The target is an HPt (histidine-containing phosphotransfer) domain-containing protein from Flavobacteriaceae.

Target sequence: MIYNLDKINELAEGDNDFIMAVVGVFLEEVPQDLAELEVALRQKNFESVYKLAHKIKPNVDLLGMEDTRKIALNIETLGKKGKSEEAEITRLVPLLKEDINQVVSELKNDFSF

Starting antibody Fv, numbered sequentially along each chain: VH: QVELVQSGAEVKKPGESLKISCKGSGYTFTSRAIGWVRQAPGKGLEWMGIIALPKDKPRYSPSFQGQVTISADKSISTAYLQWSSLKASDTAMYYCATRRRGSIGFAYWGQGTLVTVSS VL: DIALTQPASVSGSPGQSITISCTGTSSDIGALNFVSWYQQHPGKAPKLMIYDVSNRPSGVSNRFSGSKSGNTASLTISGLQAEDEADYYCSSVDVSTFRRVFGGGTKLTVL

Predicted complex (target, then binder):
């Protein structure tokens, strides 16, 4: 299990519907954001790369995916620097994708979506 | 319909104690936290803290830690904000608020309790 | 504590669109998607206008819209009307403490 609910439970503050809302948004938005990030990298659009990594980062953080959060942060930081960092970004994006694909599979299995 | 009704306005002197209340109705009181927000005259909104229900666990902004006590009586669906010794700088409007289900935004607010502290 | 930066005031004429900015940090607006906007008329409690960056509660006019880019959130009011004259506050959550923070507020004047 690549995720945990510790942060989400703190934010819920006794609201039982909150977890389902966060998971729902993740499943609807993060796979699309990742796909757009991959397109942006192929087009060498590093502004879009770092903006999409920035958008993905809080979603994986909420699910307790600390290593995945660090990968998203690294992609964001390198993307702000631009094409000089293209090789390292190209190395990191598949790692982010693997983690996102895994958590999407786990969430669909663990929740009624 | 969710409703938060606060106790009436207070006029106090420095050094006096005070406990103001916020009664929730129209929902399961323990299903959501009650937050407290201060607004000094002519100033903005300040988050003071929150009490998570059902665990009855308060959490405070650093600026208010040790300055106030947040509590609740679940049997009467009521949250409290309490001072042991008021200061003139405690003069403000105090709101209680609770969140919309599935989000952390404060969708429901009490009418406010004006607290005036002067000699 | 106030942790988010808003302009002190903005103004517009009836029918115009205006935008109010709310700048935070990588630990709040930049980290989480829990930005809220509140409207407050004089002597009244705040009213939730936008939650979760861009969602409107039932009963809030579609003239109000929200967005976020990086560490900055924005509230846009289109077709400005006299009743829109109020104070506007943004709010977010700090990811490391799970504490709510407010912006300093923006006074909107409709001329």
């Amino acid at each position: 299990m690549i995720y945990n609910l510790d942060k989400i439970n703190e934010l819920a503050e006794g609201d039982n519907d909150f977890i389902m809302a966060v998971v729902g948004v993740f499943l609807e938005e993060v796979p699309q954001d990742l796909a757009e990030l991959e397109v942006a990298l192929r087009q060498k659009n590093f502004e879009s790369v770092y903006k999409l990594a920035h958008k993905i980062k809080p979603n994986v953080d909420l699910l307790g995916m600390e290593d995945t959060r660090k990968i998203a942060l690294n992609i964001e930081t390198l993307g702000k620097k631009g094409k000089s960092e293209e090789a390292e970004i190209t190395r990191l994006v598949p790692l982010l994708k693997e983690d996102i694909n895994q958590v999407v599979s786990e969430l669909k299995n663990d929740f009624s979506f | 319909q969710v409703e938060l009704v606060q106790s009436g306005a207070e006029v106090k002197k420095p050094g006096e104690s005070l406990k103001i209340s916020c009664k929730g109705s129209g929902y399961t009181f323990t299903s959501r936290a009650i937050g407290w927000v201060r607004q000094a005259p002519g100033k903005g909104l300040e988050w003071m803290g929150i009490i998570a229900l059902p665990k009855d666990k308060p959490r405070y902004s650093p600026s208010f830690q040790g300055q106030v006590t947040i509590s609740a009586d679940k049997s009467i669906s009521t949250a409290y904000l309490q001072w042991s010794s008021l200061k003139a700088s405690d003069t403000a409007m105090y709101y209680c608020a609770t969140r919309r289900r599935g989000s952390i935004g404060f969708a429901y607010w009490g009418q406010g309790t004006l607290v005036t502290v002067s000699s | 504590d106030i942790a988010l930066t808003q302009p002190a005031s903005v103004s517009g004429s009836p029918g115009q669109s205006i935008t109010i900015s709310c700048t935070g940090t990588s630990s709040d607006i930049g980290a989480l998607n829990f930005v809220s906007w509140y409207q407050q008329h004089p002597g009244k409690a705040p009213k939730l206008m936008i939650y979760d960056v861009s969602n409107r509660p039932s009963g809030v006019s579609n003239r109000f819209s929200g967005s976020k880019s990086g560490n900055t959130a924005s509230l846009t009011i289109s077709g400005l009307q006299a009743e829109d004259e109020a104070d506007y506050y943004c709010s977010s959550v700090d990811v490391s403490t799970f504490r709510r923070v407010f912006g300093g507020g923006t006074k909107l004047t409709v001329l």

All structures and changes in binding described here are computed predictions, not measurements.

## Mutant 1

VH A52->R and I104->L, with VL V95->I and S96->D, give a predicted gain. VH R52 forms a salt bridge with target E10 and packs against E13, where alanine made no steady contact. VH L104 keeps target F18 and adds L11, VL I95 sits more firmly against target D61, and VL D96 grazes target K7. A long, positive side chain plausibly suits the glutamates, but no change is tested alone. All four enter the parent sequence.

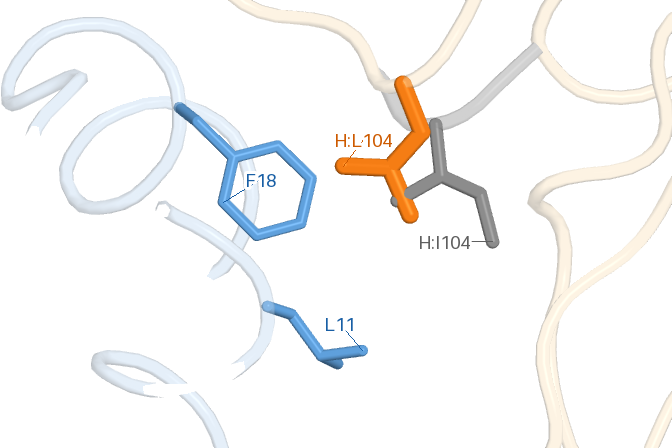
VH I104->L beside target L11 and F18, with the old side chain gray, the new one orange and target residues blue. Only one of the repeated predictions is pictured each time, with dashes for its possible hydrogen bonds; the discussion ignores those that don't recur across predictions.

## Mutant 2

VH R52->F and G102->D, with VL L32->I and F34->Y, cause a large predicted loss and are not kept. No reliable complex emerges, so explanations are tentative. Phenylalanine cannot replace the salt bridge to target E10, and aspartate adds negative charge where VH G102 hydrogen-bonds to target D15. The VL changes alter hydrophobic contacts with target L11, F18 and L62.

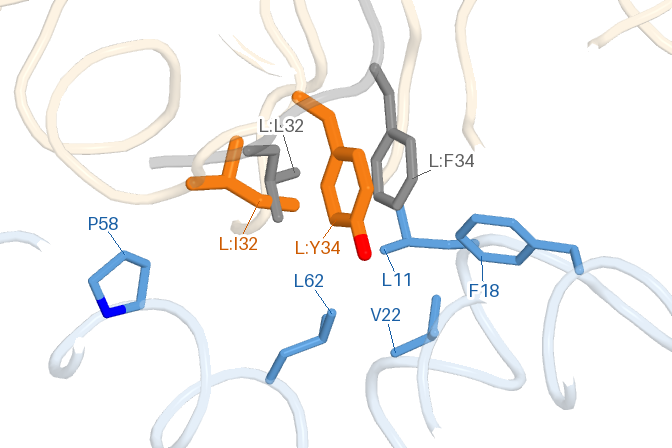
VL F34->Y and L32->I with target L11, F18, V22, P58 and L62.

## Mutant 3

With VH S31->N and S103->M and VL L32->I and F98->R, the modelled interaction gets much weaker, and the parent sequence stands. The binding geometry is uncertain. VL F98 lay against target K7, E10 and L11, so arginine may bring an unwelcome charge beside a lysine and a leucine, though the other changes could contribute.

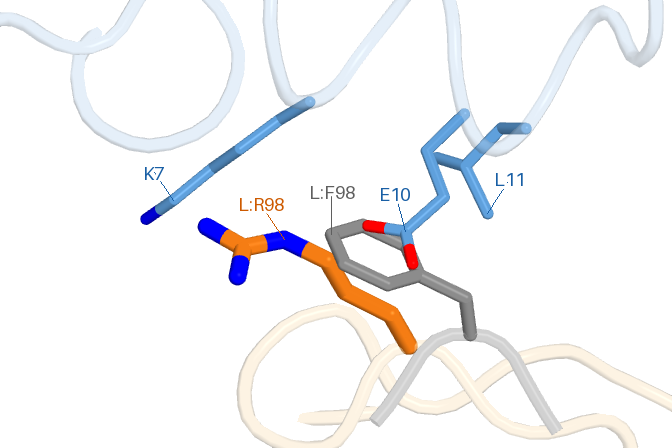
VL F98->R with target K7, E10 and L11.

## Mutant 4

VL F98->L alone produces a large predicted gain and joins the parent sequence. Leucine contacts target K7, E10 and L11, just as phenylalanine did, while VH R59 gains packing against target E10. The smaller aliphatic side chain may fit this helical surface better than a rigid ring and let its neighbours settle closer.

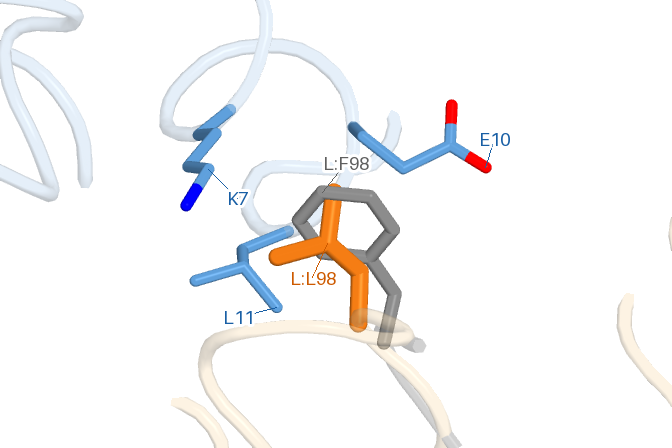
VL F98->L with target K7, E10 and L11.

## Mutant 5

VH L53->T, K55->D and R99->P, with VL R100->Y, leave predicted binding about level and are not adopted. Proline removes the VH R99 salt bridges to target E13 and D15 and its hydrogen bonds to the L11 and A12 backbone. VL R100 and VH R59 also lose their bridges to target E13, and VH D55 puts a like charge near it. New contacts to that glutamate from VH R52 and P54 may compensate, but the contacts do not readily explain the even result.

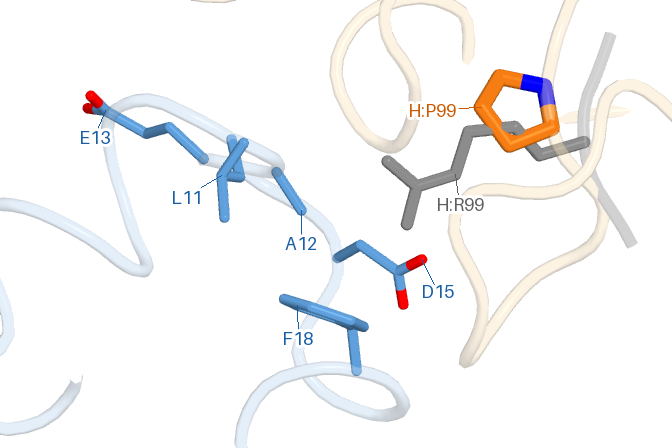
VH R99->P with target L11, A12, E13, D15 and F18.

## Mutant 6

Combining VH A33->G and R101->K with VL G30->A and I95->W weakens the modelled interaction sharply, so the set is dropped. VH R101 bridged target D15 and D17, whereas lysine only brushes them, suggesting that charge alone is insufficient there. VL W95 contacts target L11 and L62, giving up packing against P58 and D61 and a backbone hydrogen bond to K7. VL A30 reaches target P58, but VL L32 loses target L62.

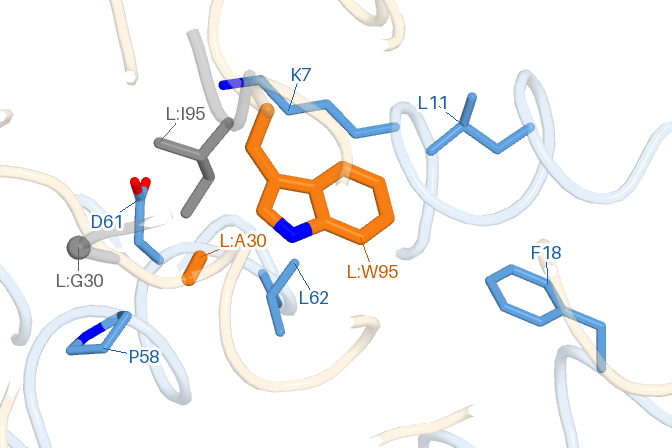
VL I95->W and G30->A with target K7, L11, P58, D61 and L62.

## Mutant 7

VL A31->I brings a predicted loss and is not retained. Isoleucine rests against target P58, which alanine hardly reached, but the salt bridge from VH R59 to target E13 disappears. The added bulk may shift the Fv enough to trade a distant contact for a local one.

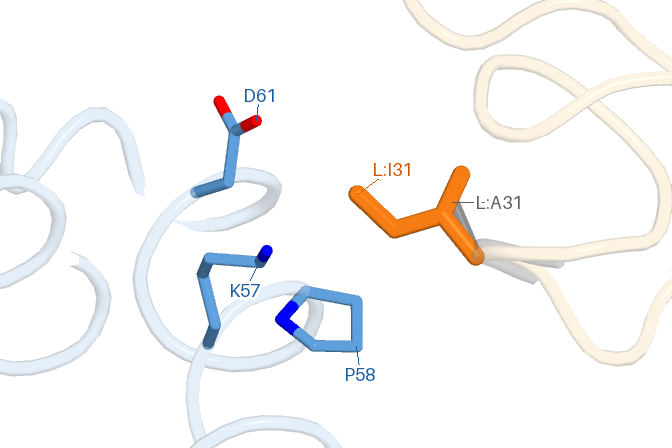
VL A31->I with target K57, P58 and D61.

## Mutant 8

VH G102->L and L104->W, with VL A31->W and V93->F, make the modelled interaction far weaker, leaving the parent sequence unchanged. Each larger side chain finds a new contact. However, VH W104 exchanges target F18 for L11, VL L32 loses target L62, and VL I95 loses target D61. Together, the enlargements probably crowd out existing packing.

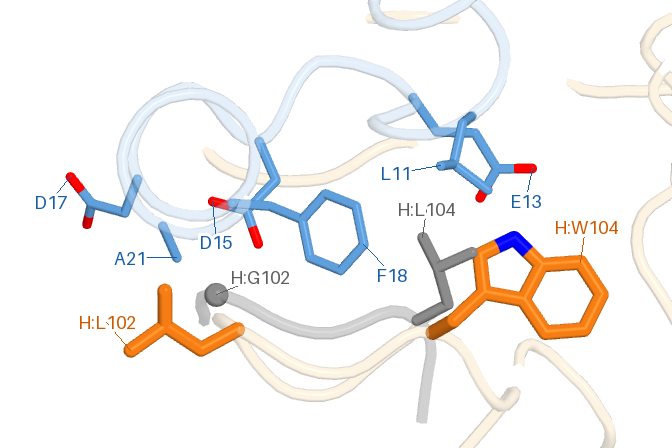
VH G102->L and L104->W with target L11, D15, D17 and F18.

## Mutant 9

VH D56->S and R100->L, with VL P57->A and R99->L, strengthen the modelled interaction, and all are carried forward. VH position 100 only skims target D15 before and after, and the other positions make no steady contact. VH R101 even loses packing against target D17, although their salt bridge remains. Direct contacts do not explain this gain.

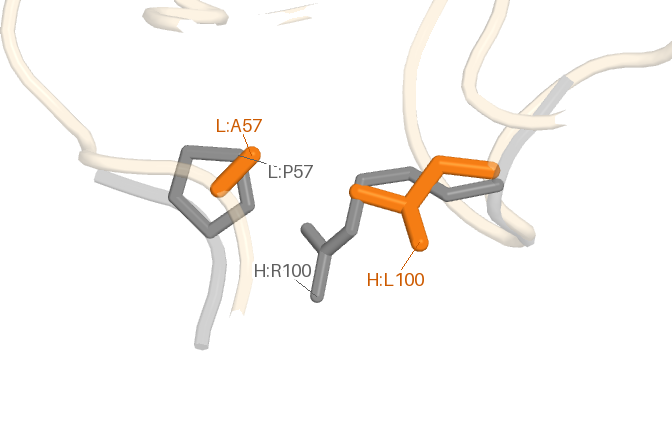
VH R100->L and VL P57->A, with no target residue close enough to draw.

## Mutant 10

For VH K55->D, R99->P and L104->E with VL R100->H, the result is a large predicted loss, and none is kept. The Fv cannot be placed with confidence. Mutant 5 tolerated the first two changes and the removal of VL R100, so suspicion falls on VH E104, a charge where leucine met target F18. The histidine and the altered parent sequence could also matter.

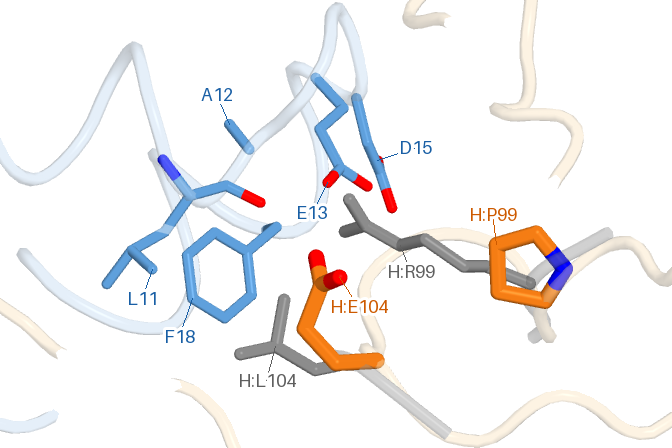
VH R99->P and L104->E, laid onto the parent's pose, with target L11, A12, E13, D15 and F18.

## Mutant 11

VH R52->Y, R59->L and S103->G, with VL L98->Q, lower predicted binding greatly and are discarded. There is no dependable model of this complex. Both arginines formed salt bridges with target E10, which their replacements cannot do, and glutamine makes the contact with target K7, E10 and L11 more polar. Either effect may contribute.

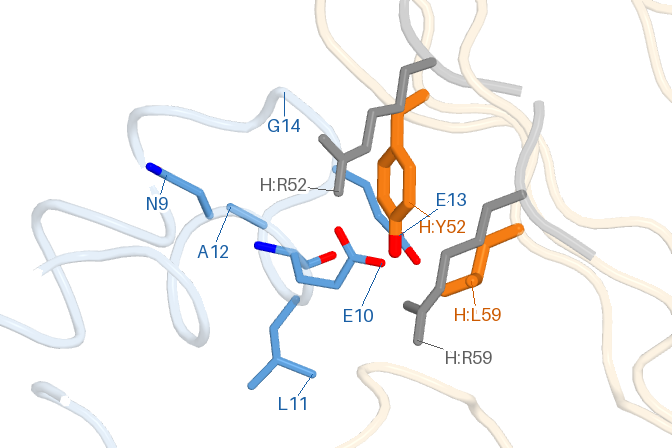
VH R52->Y and R59->L, laid onto the parent's pose, with target N9 through G14.

## Mutant 12

VH P58->V with VL D28->N, I95->V and R100->Y yields a large predicted loss, and the parent sequence is retained. VL V95 contacts target L62 instead of K7, P58 and D61. VL Y100 lacks the salt bridge to target E13, and VH R99 loses contacts with target L11 and A12. New salt bridges from VH R52 and K57 apparently do not offset these losses.

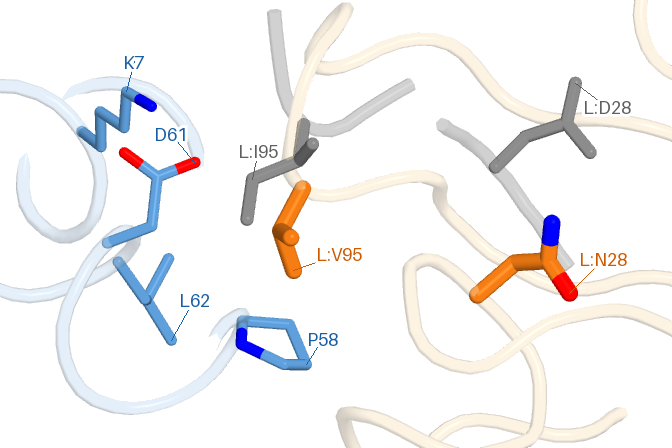
VL I95->V and D28->N with target K7, P58, D61 and L62.

## Mutant 13

VH P54->S leaves the modelled interaction essentially unchanged and is not taken up. Neither residue contacts the target steadily. VH R52 loses its salt bridge and hydrogen bond to target E10, while VH L104 replaces VL V93 against target L11, suggesting some tolerance for rearrangement.

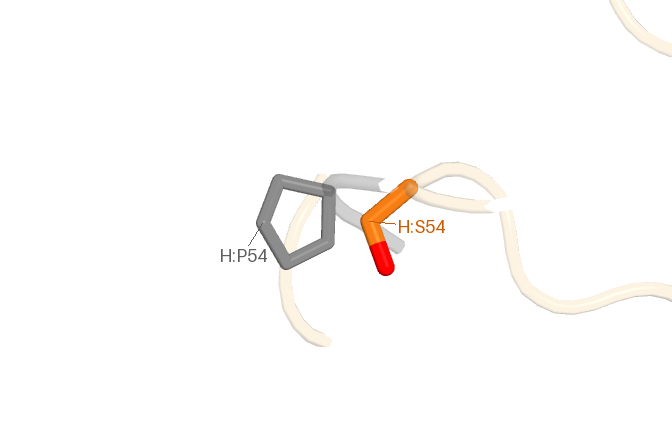
VH P54->S, with no target residue near enough to show.

## Mutant 14

With VH S56->D and K57->R and VL A57->P and R100->Y, predicted binding falls steeply, and the set is rejected. Tyrosine again gives up the salt bridge to target E13 and only grazes L11. VH I50 and R52 also stop packing against target E13, which VH R57 scarcely reaches. Poorer coverage of that glutamate may matter, but mutant 5 tolerated the same tyrosine, and two changes here reverse part of mutant 9.

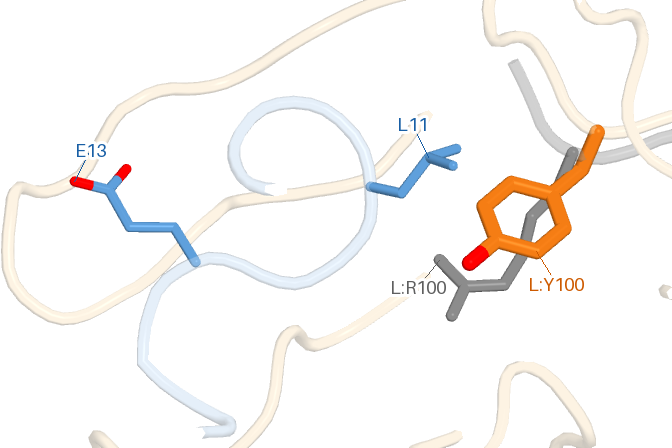
VL R100->Y with target L11 and E13.

## Mutant 15

VH A33->F, R59->E and R101->H, with VL L32->Y, give a much weaker modelled interaction and are not kept. VH E59 places a negative charge near target E10, and VH H101 lacks the bridges to target D15 and D17. VH R52 switches its bridge from target E10 to E13, while VH R99 loses its own to that residue. Disrupted charge pairing probably outweighs the new contacts of VH F33 with target E13 and VL Y32 with target P58 and D61.

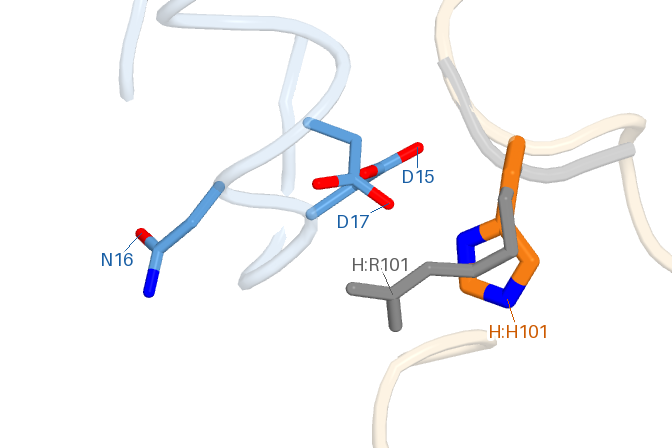
VH R101->H with target D15, N16 and D17.

## Final design

Mutant 9 is the best design overall, with a large predicted gain over the start and a confidently modelled interface. It combines the changes of mutants 1, 4 and 9.

Final sequence: VH: QVELVQSGAEVKKPGESLKISCKGSGYTFTSRAIGWVRQAPGKGLEWMGIIRLPKSKPRYSPSFQGQVTISADKSISTAYLQWSSLKASDTAMYYCATRLRGSLGFAYWGQGTLVTVSS VL: DIALTQPASVSGSPGQSITISCTGTSSDIGALNFVSWYQQHPGKAPKLMIYDVSNRASGVSNRFSGSKSGNTASLTISGLQAEDEADYYCSSVDIDTLLRVFGGGTKLTVL

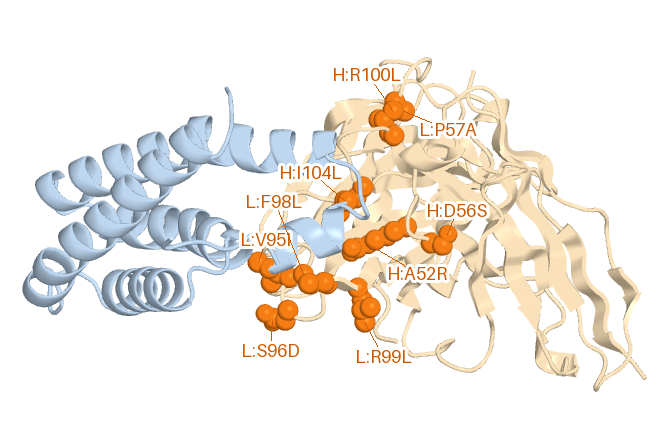
The final complex, with the target pale blue, the binder pale orange and side chains that differ from the start as orange spheres.

## What the predictions favor

The predictions favor arginines facing the target's acidic stretch: VH R52 and R59 at target E10, VH R99 and VL R100 at target E13, and VH R99 and R101 at target D15, with the latter also reaching D17. Some bridges appear dispensable, but every mutant replacing VH R52, R59 or R101 fares far worse, always alongside other changes.

For packing, they favor mostly medium-sized aliphatic side chains: VH L104 at target F18, VL V93 at target L11, VL L32 at target L62, and VL I95 at target P58 and D61. The aromatic VL F34 spans target F18, V22 and L62. The clearest isolated preference is for leucine over phenylalanine at VL 98, followed by alanine over isoleucine at VL 31.

With less certainty, the predictions argue against new charges at hydrophobic contacts, an acid in place of VH R59, and enlarging several interface residues at once, even when this adds contacts.